# Fitting a nanobody to a helix and a strand of acylphosphatase

How can a protein grip a surface that offers both strong charges and very small side chains? The site on this acylphosphatase, from a bacterium of the Terrabacteria group, posed that problem. It combined an alanine-rich helix with a neighbouring β-strand, and aspartates were scattered across both. Burying a carboxylate costs hydration, while an alanine gives a partner little to hold.

The binder was a 125-residue nanobody, and each variant was made from the best design so far, the current lead, and compared with it. All structures and effects on binding described here were computed, not measured. Residues are numbered sequentially along each chain, not by an antibody scheme.

Target sequence: MTRRAVALVSGAVQGVGYRWFARSRAEAAGLAGSATNLADGRVEVVLEGDDAVVAAVLADLDGPGAPGHVTDVQVRDEPPRRGTGFTTA

Starting nanobody: QVQLVESGGGVVQPGRSLRLSCAASGSFLSVDVEGWYRQAPGKQRELVASIVSSRDIKNYADSVKGRFTISRDNSKNTMYLQMNSLKPEDTAVYYCYALLLIGSTGPIPYYRLYWGQGTQVTVSS

Here is the predicted structure of the unmutated complex.
Amino acid sequence: MTRRAVALVSGAVQGVGYRWFARSRAEAAGLAGSATNLADGRVEVVLEGDDAVVAAVLADLDGPGAPGHVTDVQVRDEPPRRGTGFTTA
Amino acid sequence: QVQLVESGGGVVQPGRSLRLSCAASGSFLSVDVEGWYRQAPGKQRELVASIVSSRDIKNYADSVKGRFTISRDNSKNTMYLQMNSLKPEDTAVYYCYALLLIGSTGPIPYYRLYWGQGTQVTVSS
Repeated sequence: MTRRAVALVSGAVQGVGYRWFARSRAEAAGLAGSATNLADGRVEVVLEGDDAVVAAVLADLDGPGAPGHVTDVQVRDEPPRRGTGFTTA
Repeated sequence: QVQLVESGGGVVQPGRSLRLSCAASGSFLSVDVEGWYRQAPGKQRELVASIVSSRDIKNYADSVKGRFTISRDNSKNTMYLQMNSLKPEDTAVYYCYALLLIGSTGPIPYYRLYWGQGTQVTVSS
């Protein structure tokens, strides 16, 4: 089942390679999405693909390979957009 | 408001077993993914085992496959890690984690990632 999840990652997460980390995990898992630095200092990570794979990668956002220092991960689901690829901004 | 509390750690001899529990309390609707990490002194945390709840998919680190079993009792909101054939290398603080559905705004579900405070497992003669 296709799932689209939007994670808001808080902490010392900008300027530390976090978006490239998120891209690496998403691409290794075959997920589409994006990672975007937000003006408030958070990183928005969008993941779209198989629901079990999305759930696993969401847990990795505060996992052992995450650069910087994550203090919170909040997630909302959205209707799938069926895009392809992973972008960073 | 949500808390994850680990229990069941302790000191055991090599080859013995322990069962860890992670009880979730507070207001939440369901579990999206949950599991265990461990951290030995001087090492980074490593994933031990996880359950993706939507399809009951379980994952294990290579170092624990065949010895550890992760499970869940939905009636008790408790996750378990059965650790058999324990080795000194399994000595670590074990942390549970969960991505929990905490509410919704209209049709949009919201989740949050929680961690427990850890329970010590020591395997020694």

## 1. Y111W

In the nanobody's CDR3, Tyr111 made a backbone hydrogen bond with target Val75, rested against Val75 and Asp77, and hydrogen-bonded to Asp77. Tryptophan here was predicted to destabilize the complex severely. No reliable binding arrangement emerged, so the starting design remained the lead. The indole is larger than a phenol and lacks its hydroxyl, and may have fitted poorly against the strand.

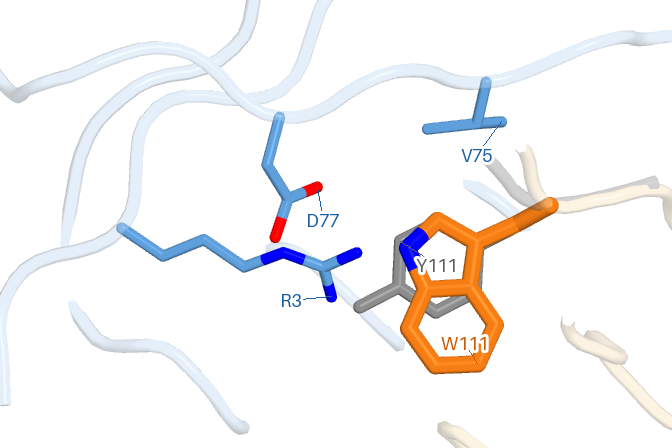
Y111W near target Arg3, Val75 and Asp77, with the old side chain gray, the new one orange and target residues blue. The close-ups each come from a single predicted structure, whose polar contacts are dashed; the text follows the consensus of the predictions, so the two can differ.

## 2. Y110M

Next door in CDR3, Tyr110 lay against target Arg76. With methionine in its place, predicted binding was essentially unchanged, and the substitution was not kept. Met110 still touched Arg76, although the nanobody's Tyr111 lost its packing against target Asp77. A flexible nonpolar chain apparently covered the arginine about as well as a ring.

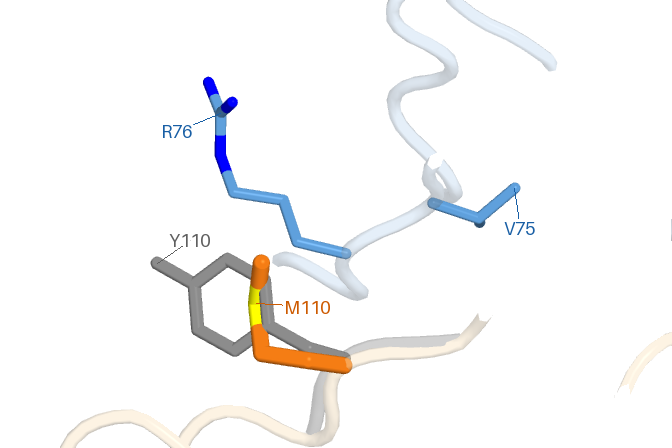
Y110M beside target Val75 and Arg76.

## 3. Y111V/L113I

This variant changed CDR3 Tyr111, the partner of target Val75 and Asp77, and Leu113, which touched target Val73 and paired with its backbone. Predicted affinity fell steeply, and the pair was dropped. The model could not place the binder with confidence. Valine removed the ring and isoleucine moved a branch nearer the backbone; either might have disturbed the fit along the strand.

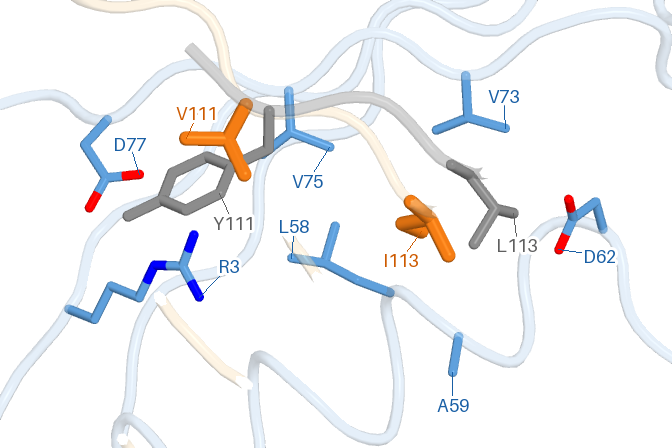
Y111V/L113I among target residues including Leu58, Val73, Val75 and Asp77.

## 4. I108H

Ile108 of CDR3 leaned on target Arg76. The histidine variant was expected to be a much weaker binder and was discarded. Its position on the target was uncertain. A flat, polar ring may have been a poor replacement for an aliphatic chain, although so limited a contact did not readily explain so large an effect.

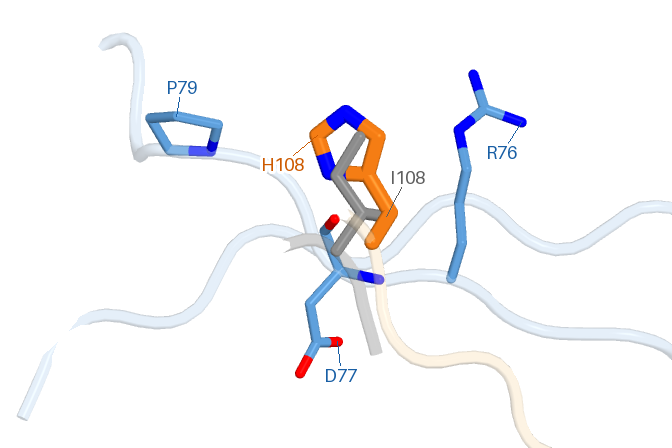
I108H near target Arg76, Asp77 and Pro79.

## 5. V52I/R55W

In CDR2, Val52 touched target Ala52, and Arg55 formed salt bridges with target Asp50 and Asp51. Replacing both was predicted to impair binding greatly, so neither substitution was retained. No dependable complex was obtained. Tryptophan cannot balance carboxylate charges, which offered one explanation, but the larger isoleucine could also have crowded the helix.

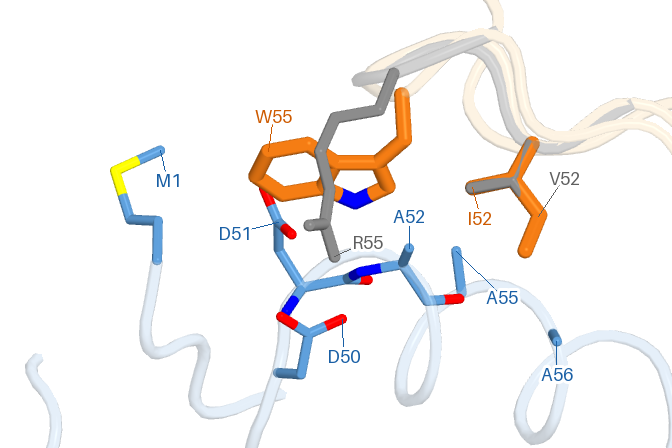
V52I/R55W laid onto the earlier design's pose, near target Asp50, Asp51 and Ala52.

## 6. D32N

Asp32 of CDR1 formed a salt bridge with target Arg3. With asparagine, predicted binding was sharply reduced, and the lead kept its aspartate. The variant had no well-defined docking position. Because asparagine preserves roughly the same shape, the missing negative charge was the likely cause.

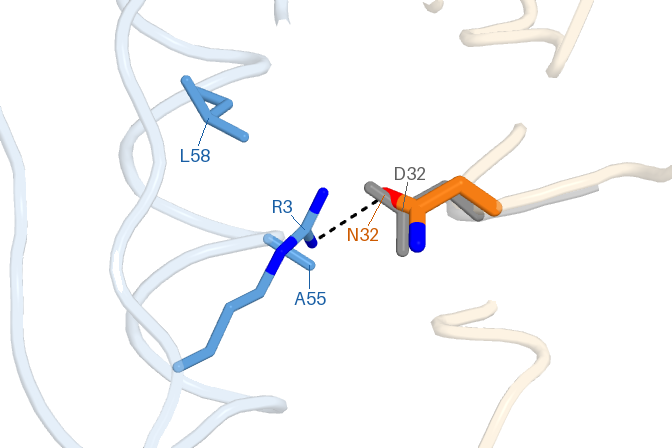
D32N with target Arg3, Ala55 and Leu58.

## 7. P109E

Pro109 of CDR3 rested on target Asp77 and shared a backbone hydrogen bond with it. Glutamate left predicted affinity about where it was and was not adopted. The backbone bond survived, but Glu109 brought a like charge close to Asp77, and the nanobody's Tyr111 lost its hydrogen bond to that residue. The tolerance suggested that position 109 contributed mainly through its backbone.

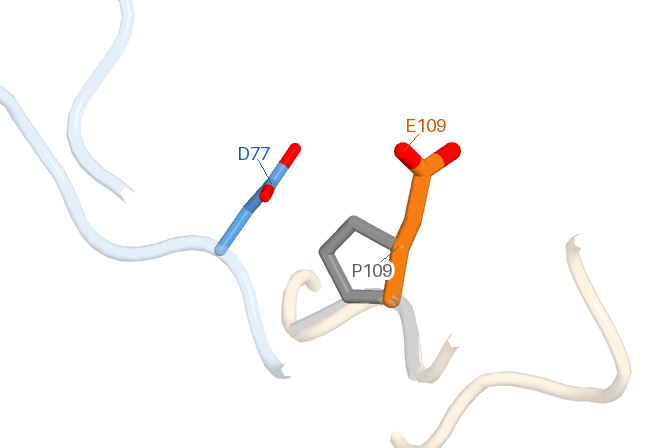
P109E beside target Asp77.

## 8. V33I

Val33 of CDR1 touched Ala55 on the target helix. Isoleucine was predicted to stabilize the complex substantially, and this variant became the current lead. Ile33 kept the contact with Ala55 and also reached Ala56 and Ala59. Alanines leave room above a helix, and the extra carbon probably filled that space and buried more nonpolar surface.

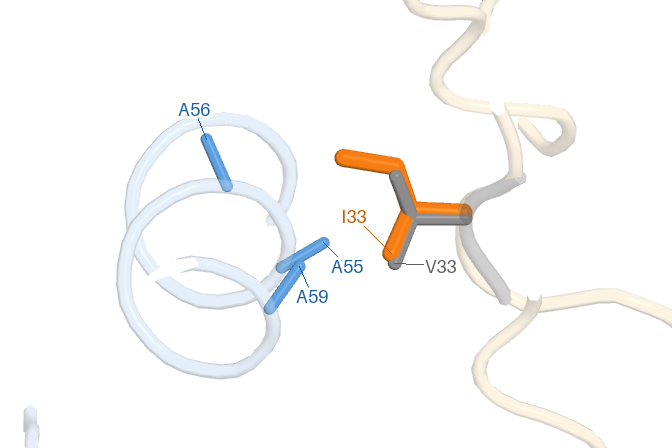
V33I against target Ala55, Ala56 and Ala59.

## 9. Y111W

In the lead carrying Ile33, CDR3 Tyr111 still engaged target Val75 and Asp77. Substituting tryptophan made predicted affinity fall far below that of the lead, which stayed in place. Again the binding arrangement was uncertain. Better packing on the helix seemingly could not offset a poor fit on the strand.

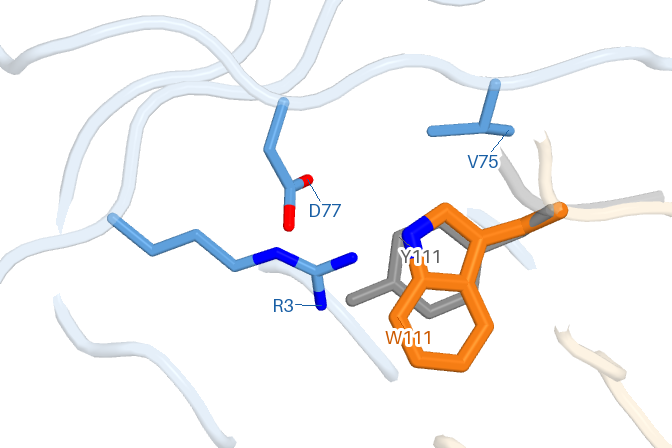
Y111W with target Arg3, Val75 and Asp77.

## 10. L99F

Leu99 of CDR3 met Leu58 on the target helix. Phenylalanine was predicted to destabilize the complex markedly and was rejected. The binder could not be positioned reliably. Both side chains are hydrophobic, so shape was the likelier problem: a broad, rigid ring may not have fitted where the two leucines had met.

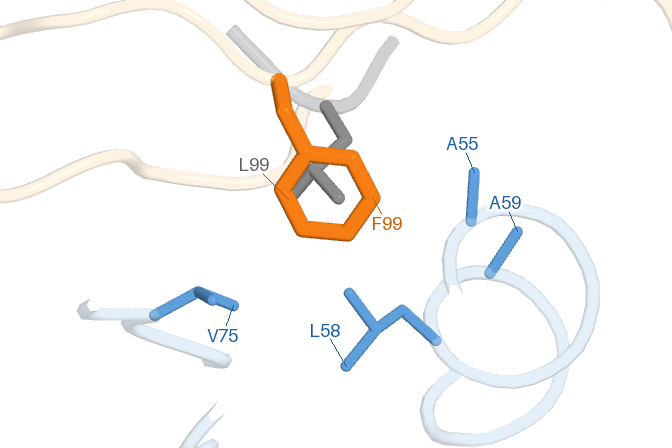
L99F near target Ala55, Leu58, Ala59 and Val75.

## 11. Y111L

Here leucine replaced the CDR3 tyrosine that covered target Val75 and hydrogen-bonded to Asp77. A far weaker binder was expected, and Tyr111 was retained. No trustworthy complex was modelled. With both a larger and a smaller hydrophobic residue faring badly, the position appeared to favor tyrosine's particular shape and polar tip.

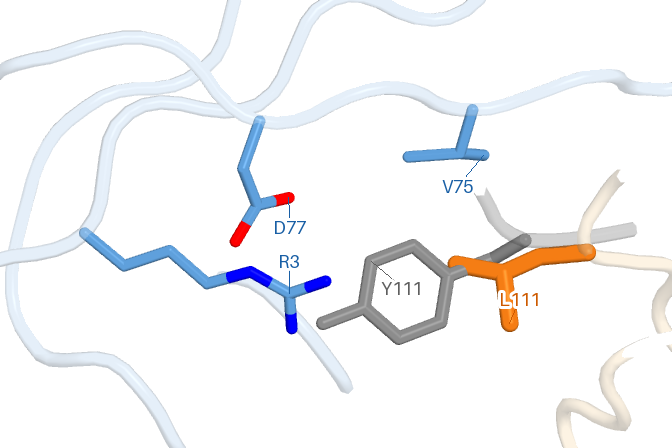
Y111L with target Arg3, Val75 and Asp77.

## 12. P109K

Lysine replaced CDR3 Pro109, which lay against target Asp77 and bonded to its backbone. Predicted binding was improved, and Lys109 joined Ile33 in the lead. The backbone hydrogen bond persisted, but no salt bridge appeared, so the contacts did not explain the gain. A positive charge may have suited the acidic surroundings, though glutamate's lack of a penalty argued against charge as the whole answer.

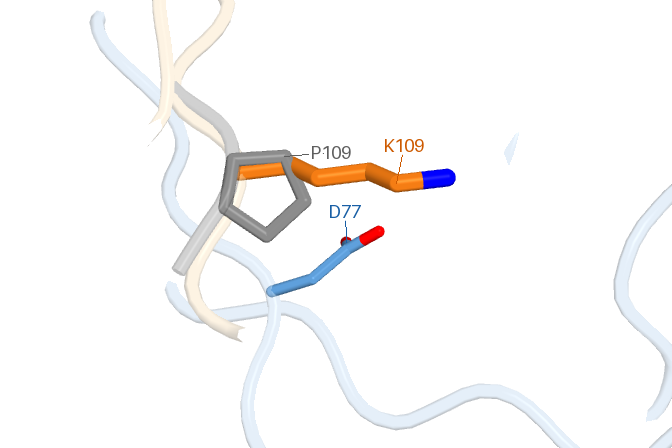
P109K beside target Asp77.

## 13. I33V/Y111K

This variant restored valine at CDR1 position 33, where isoleucine spanned target Ala55, Ala56 and Ala59, and replaced CDR3 Tyr111, the partner of target Val75 and Asp77. Together the substitutions were predicted to impair binding severely, and the lead was unchanged. The binder's placement was unresolved. Both probably contributed, since valine had been the poorer residue at 33 and lysine lacked the tyrosine ring, but their effects were not separated.

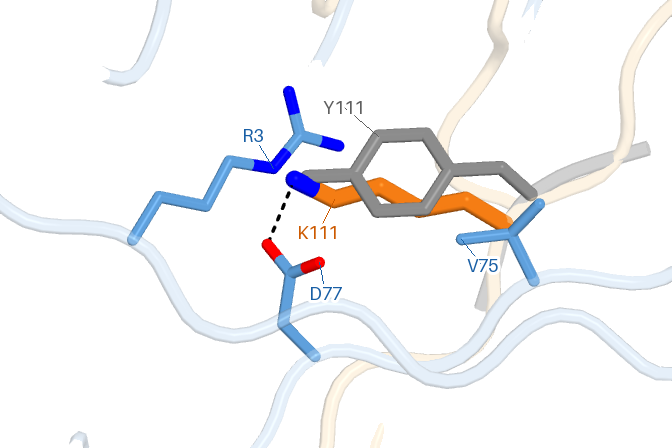
Y111K near target Arg3, Val75 and Asp77.

## 14. Y111W

With Ile33 and Lys109 in the lead, CDR3 Tyr111 retained its contacts with target Val75 and Asp77. Predicted binding was greatly reduced by tryptophan, which was again set aside. No credible docking was found. The same result in three backgrounds pointed to a local mismatch of the indole.

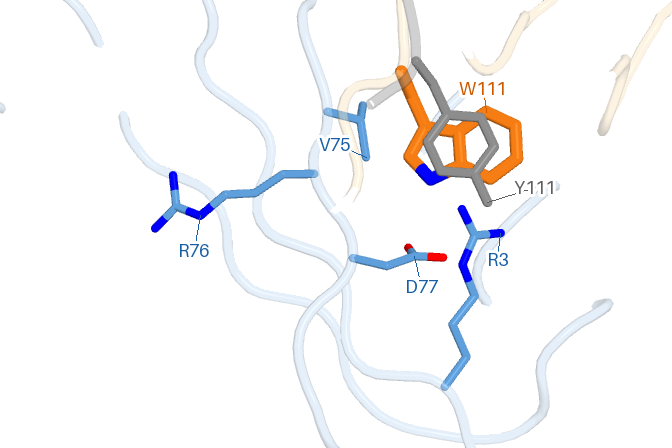
Y111W laid onto the earlier design's pose, with target Arg3, Val75, Arg76 and Asp77.

## 15. R112T

Arg112 of CDR3 formed a salt bridge with target Asp72 and lay along Gln74. Threonine caused a large fall in predicted affinity and was not carried forward. The model gave no firm position for the binder. Although threonine suits β-strands, it is short and neutral, and presumably could replace neither the ion pair nor the packing.

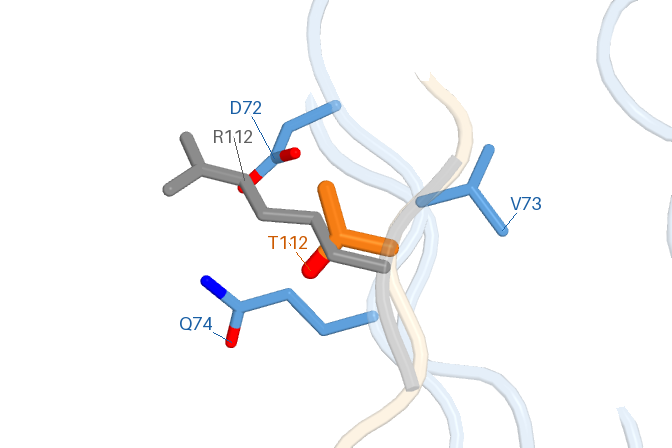
R112T laid onto the earlier design's pose, with target Asp72, Val73 and Gln74.

## 16. S54A/L101Q

Ser54 of CDR2 only grazed target Asp51, and Leu101 of CDR3 had no persistent target contact. The double variant was expected to be a stronger binder and became the current lead. Ala54 settled against target Asp51 and Ala52, Gln101 made no lasting contact, and the nanobody's Ile108 shifted from target Arg76 to Asp77. A methyl group may have fitted the helix better than a hydroxyl, but Gln101 could have acted through the loop, so neither substitution could be credited alone.

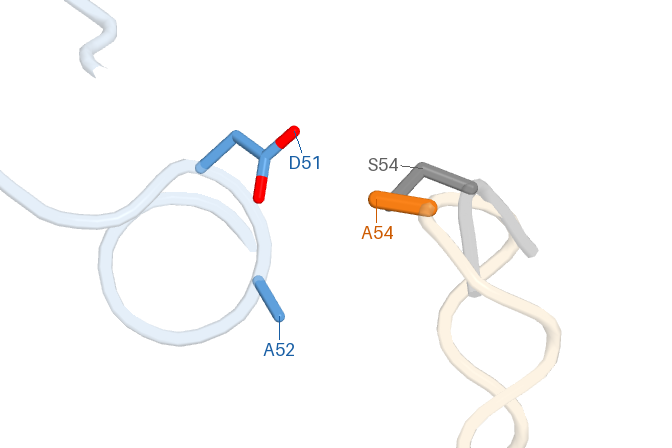
S54A against target Asp51 and Ala52.

## 17. R55K/I108K

Lysines replaced CDR2 Arg55, which bridged target Asp50 and Asp51, and CDR3 Ile108, now resting on target Asp77. The pair was predicted to destabilize the complex and was not kept. Lys55 paired with Asp50 alone, and Lys108 scarcely reached Asp77, although the nanobody's Lys109 now lay against it. Arginine's broad guanidinium probably spanned the aspartates better, but the lost isoleucine packing may have mattered too.

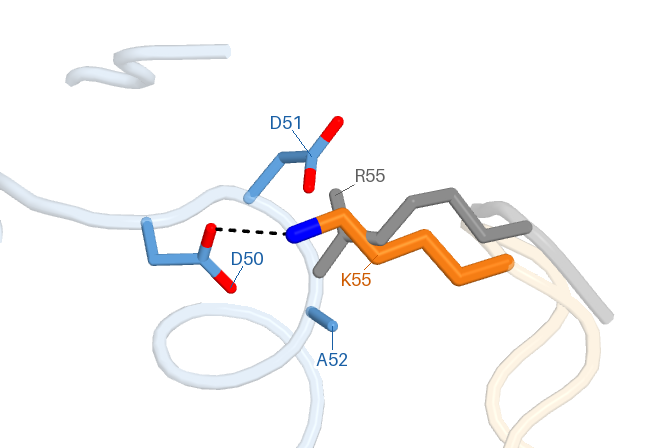
R55K near target Asp50, Asp51 and Ala52.

## What this target wants from a binder

The best design overall was variant 16, carrying V33I, S54A, L101Q and P109K. It was modelled with a confident interface and was predicted to bind far better than the starting nanobody.

Final nanobody: QVQLVESGGGVVQPGRSLRLSCAASGSFLSVDIEGWYRQAPGKQRELVASIVSARDIKNYADSVKGRFTISRDNSKNTMYLQMNSLKPEDTAVYYCYALLQIGSTGPIKYYRLYWGQGTQVTVSS

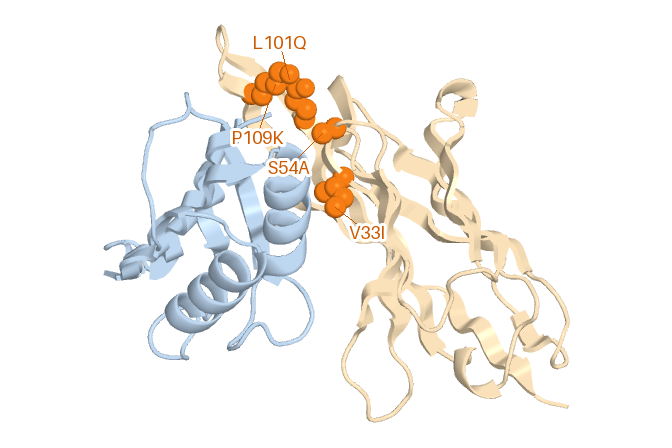
The final complex, with the target pale blue, the binder pale orange and side chains that differ from the start as orange spheres.

Along the target strand, the predictions favored a CDR3 whose residues 109, 111 and 113 paired by backbone hydrogen bonds with Asp77, Val75 and Val73. Tyrosine was strongly preferred at 111, where every variant with a replacement fared much worse. Position 110 accepted methionine as well as tyrosine, and 109 did best with lysine.

On the helix, the predictions favored closely sized aliphatic side chains on the binder: isoleucine at 33 over the target's alanines and leucine at 99 against Leu58. Alanine at 54 was favored too, though tested only alongside Gln101. The binder's Val52 and Tyr97 also touched the helix, while framework Tyr37 and Trp115 met target Pro64 and Asp62; none of these was varied alone.

The favored designs also matched the site's charges, with binder Asp32 facing Arg3, Arg112 facing Asp72, and Arg55 spanning Asp50 and Asp51, the last supported only by double substitutions. The changes to avoid, on these predictions, were neutralizing those residues, replacing Tyr111, and putting a ring in place of Leu99 or Ile108.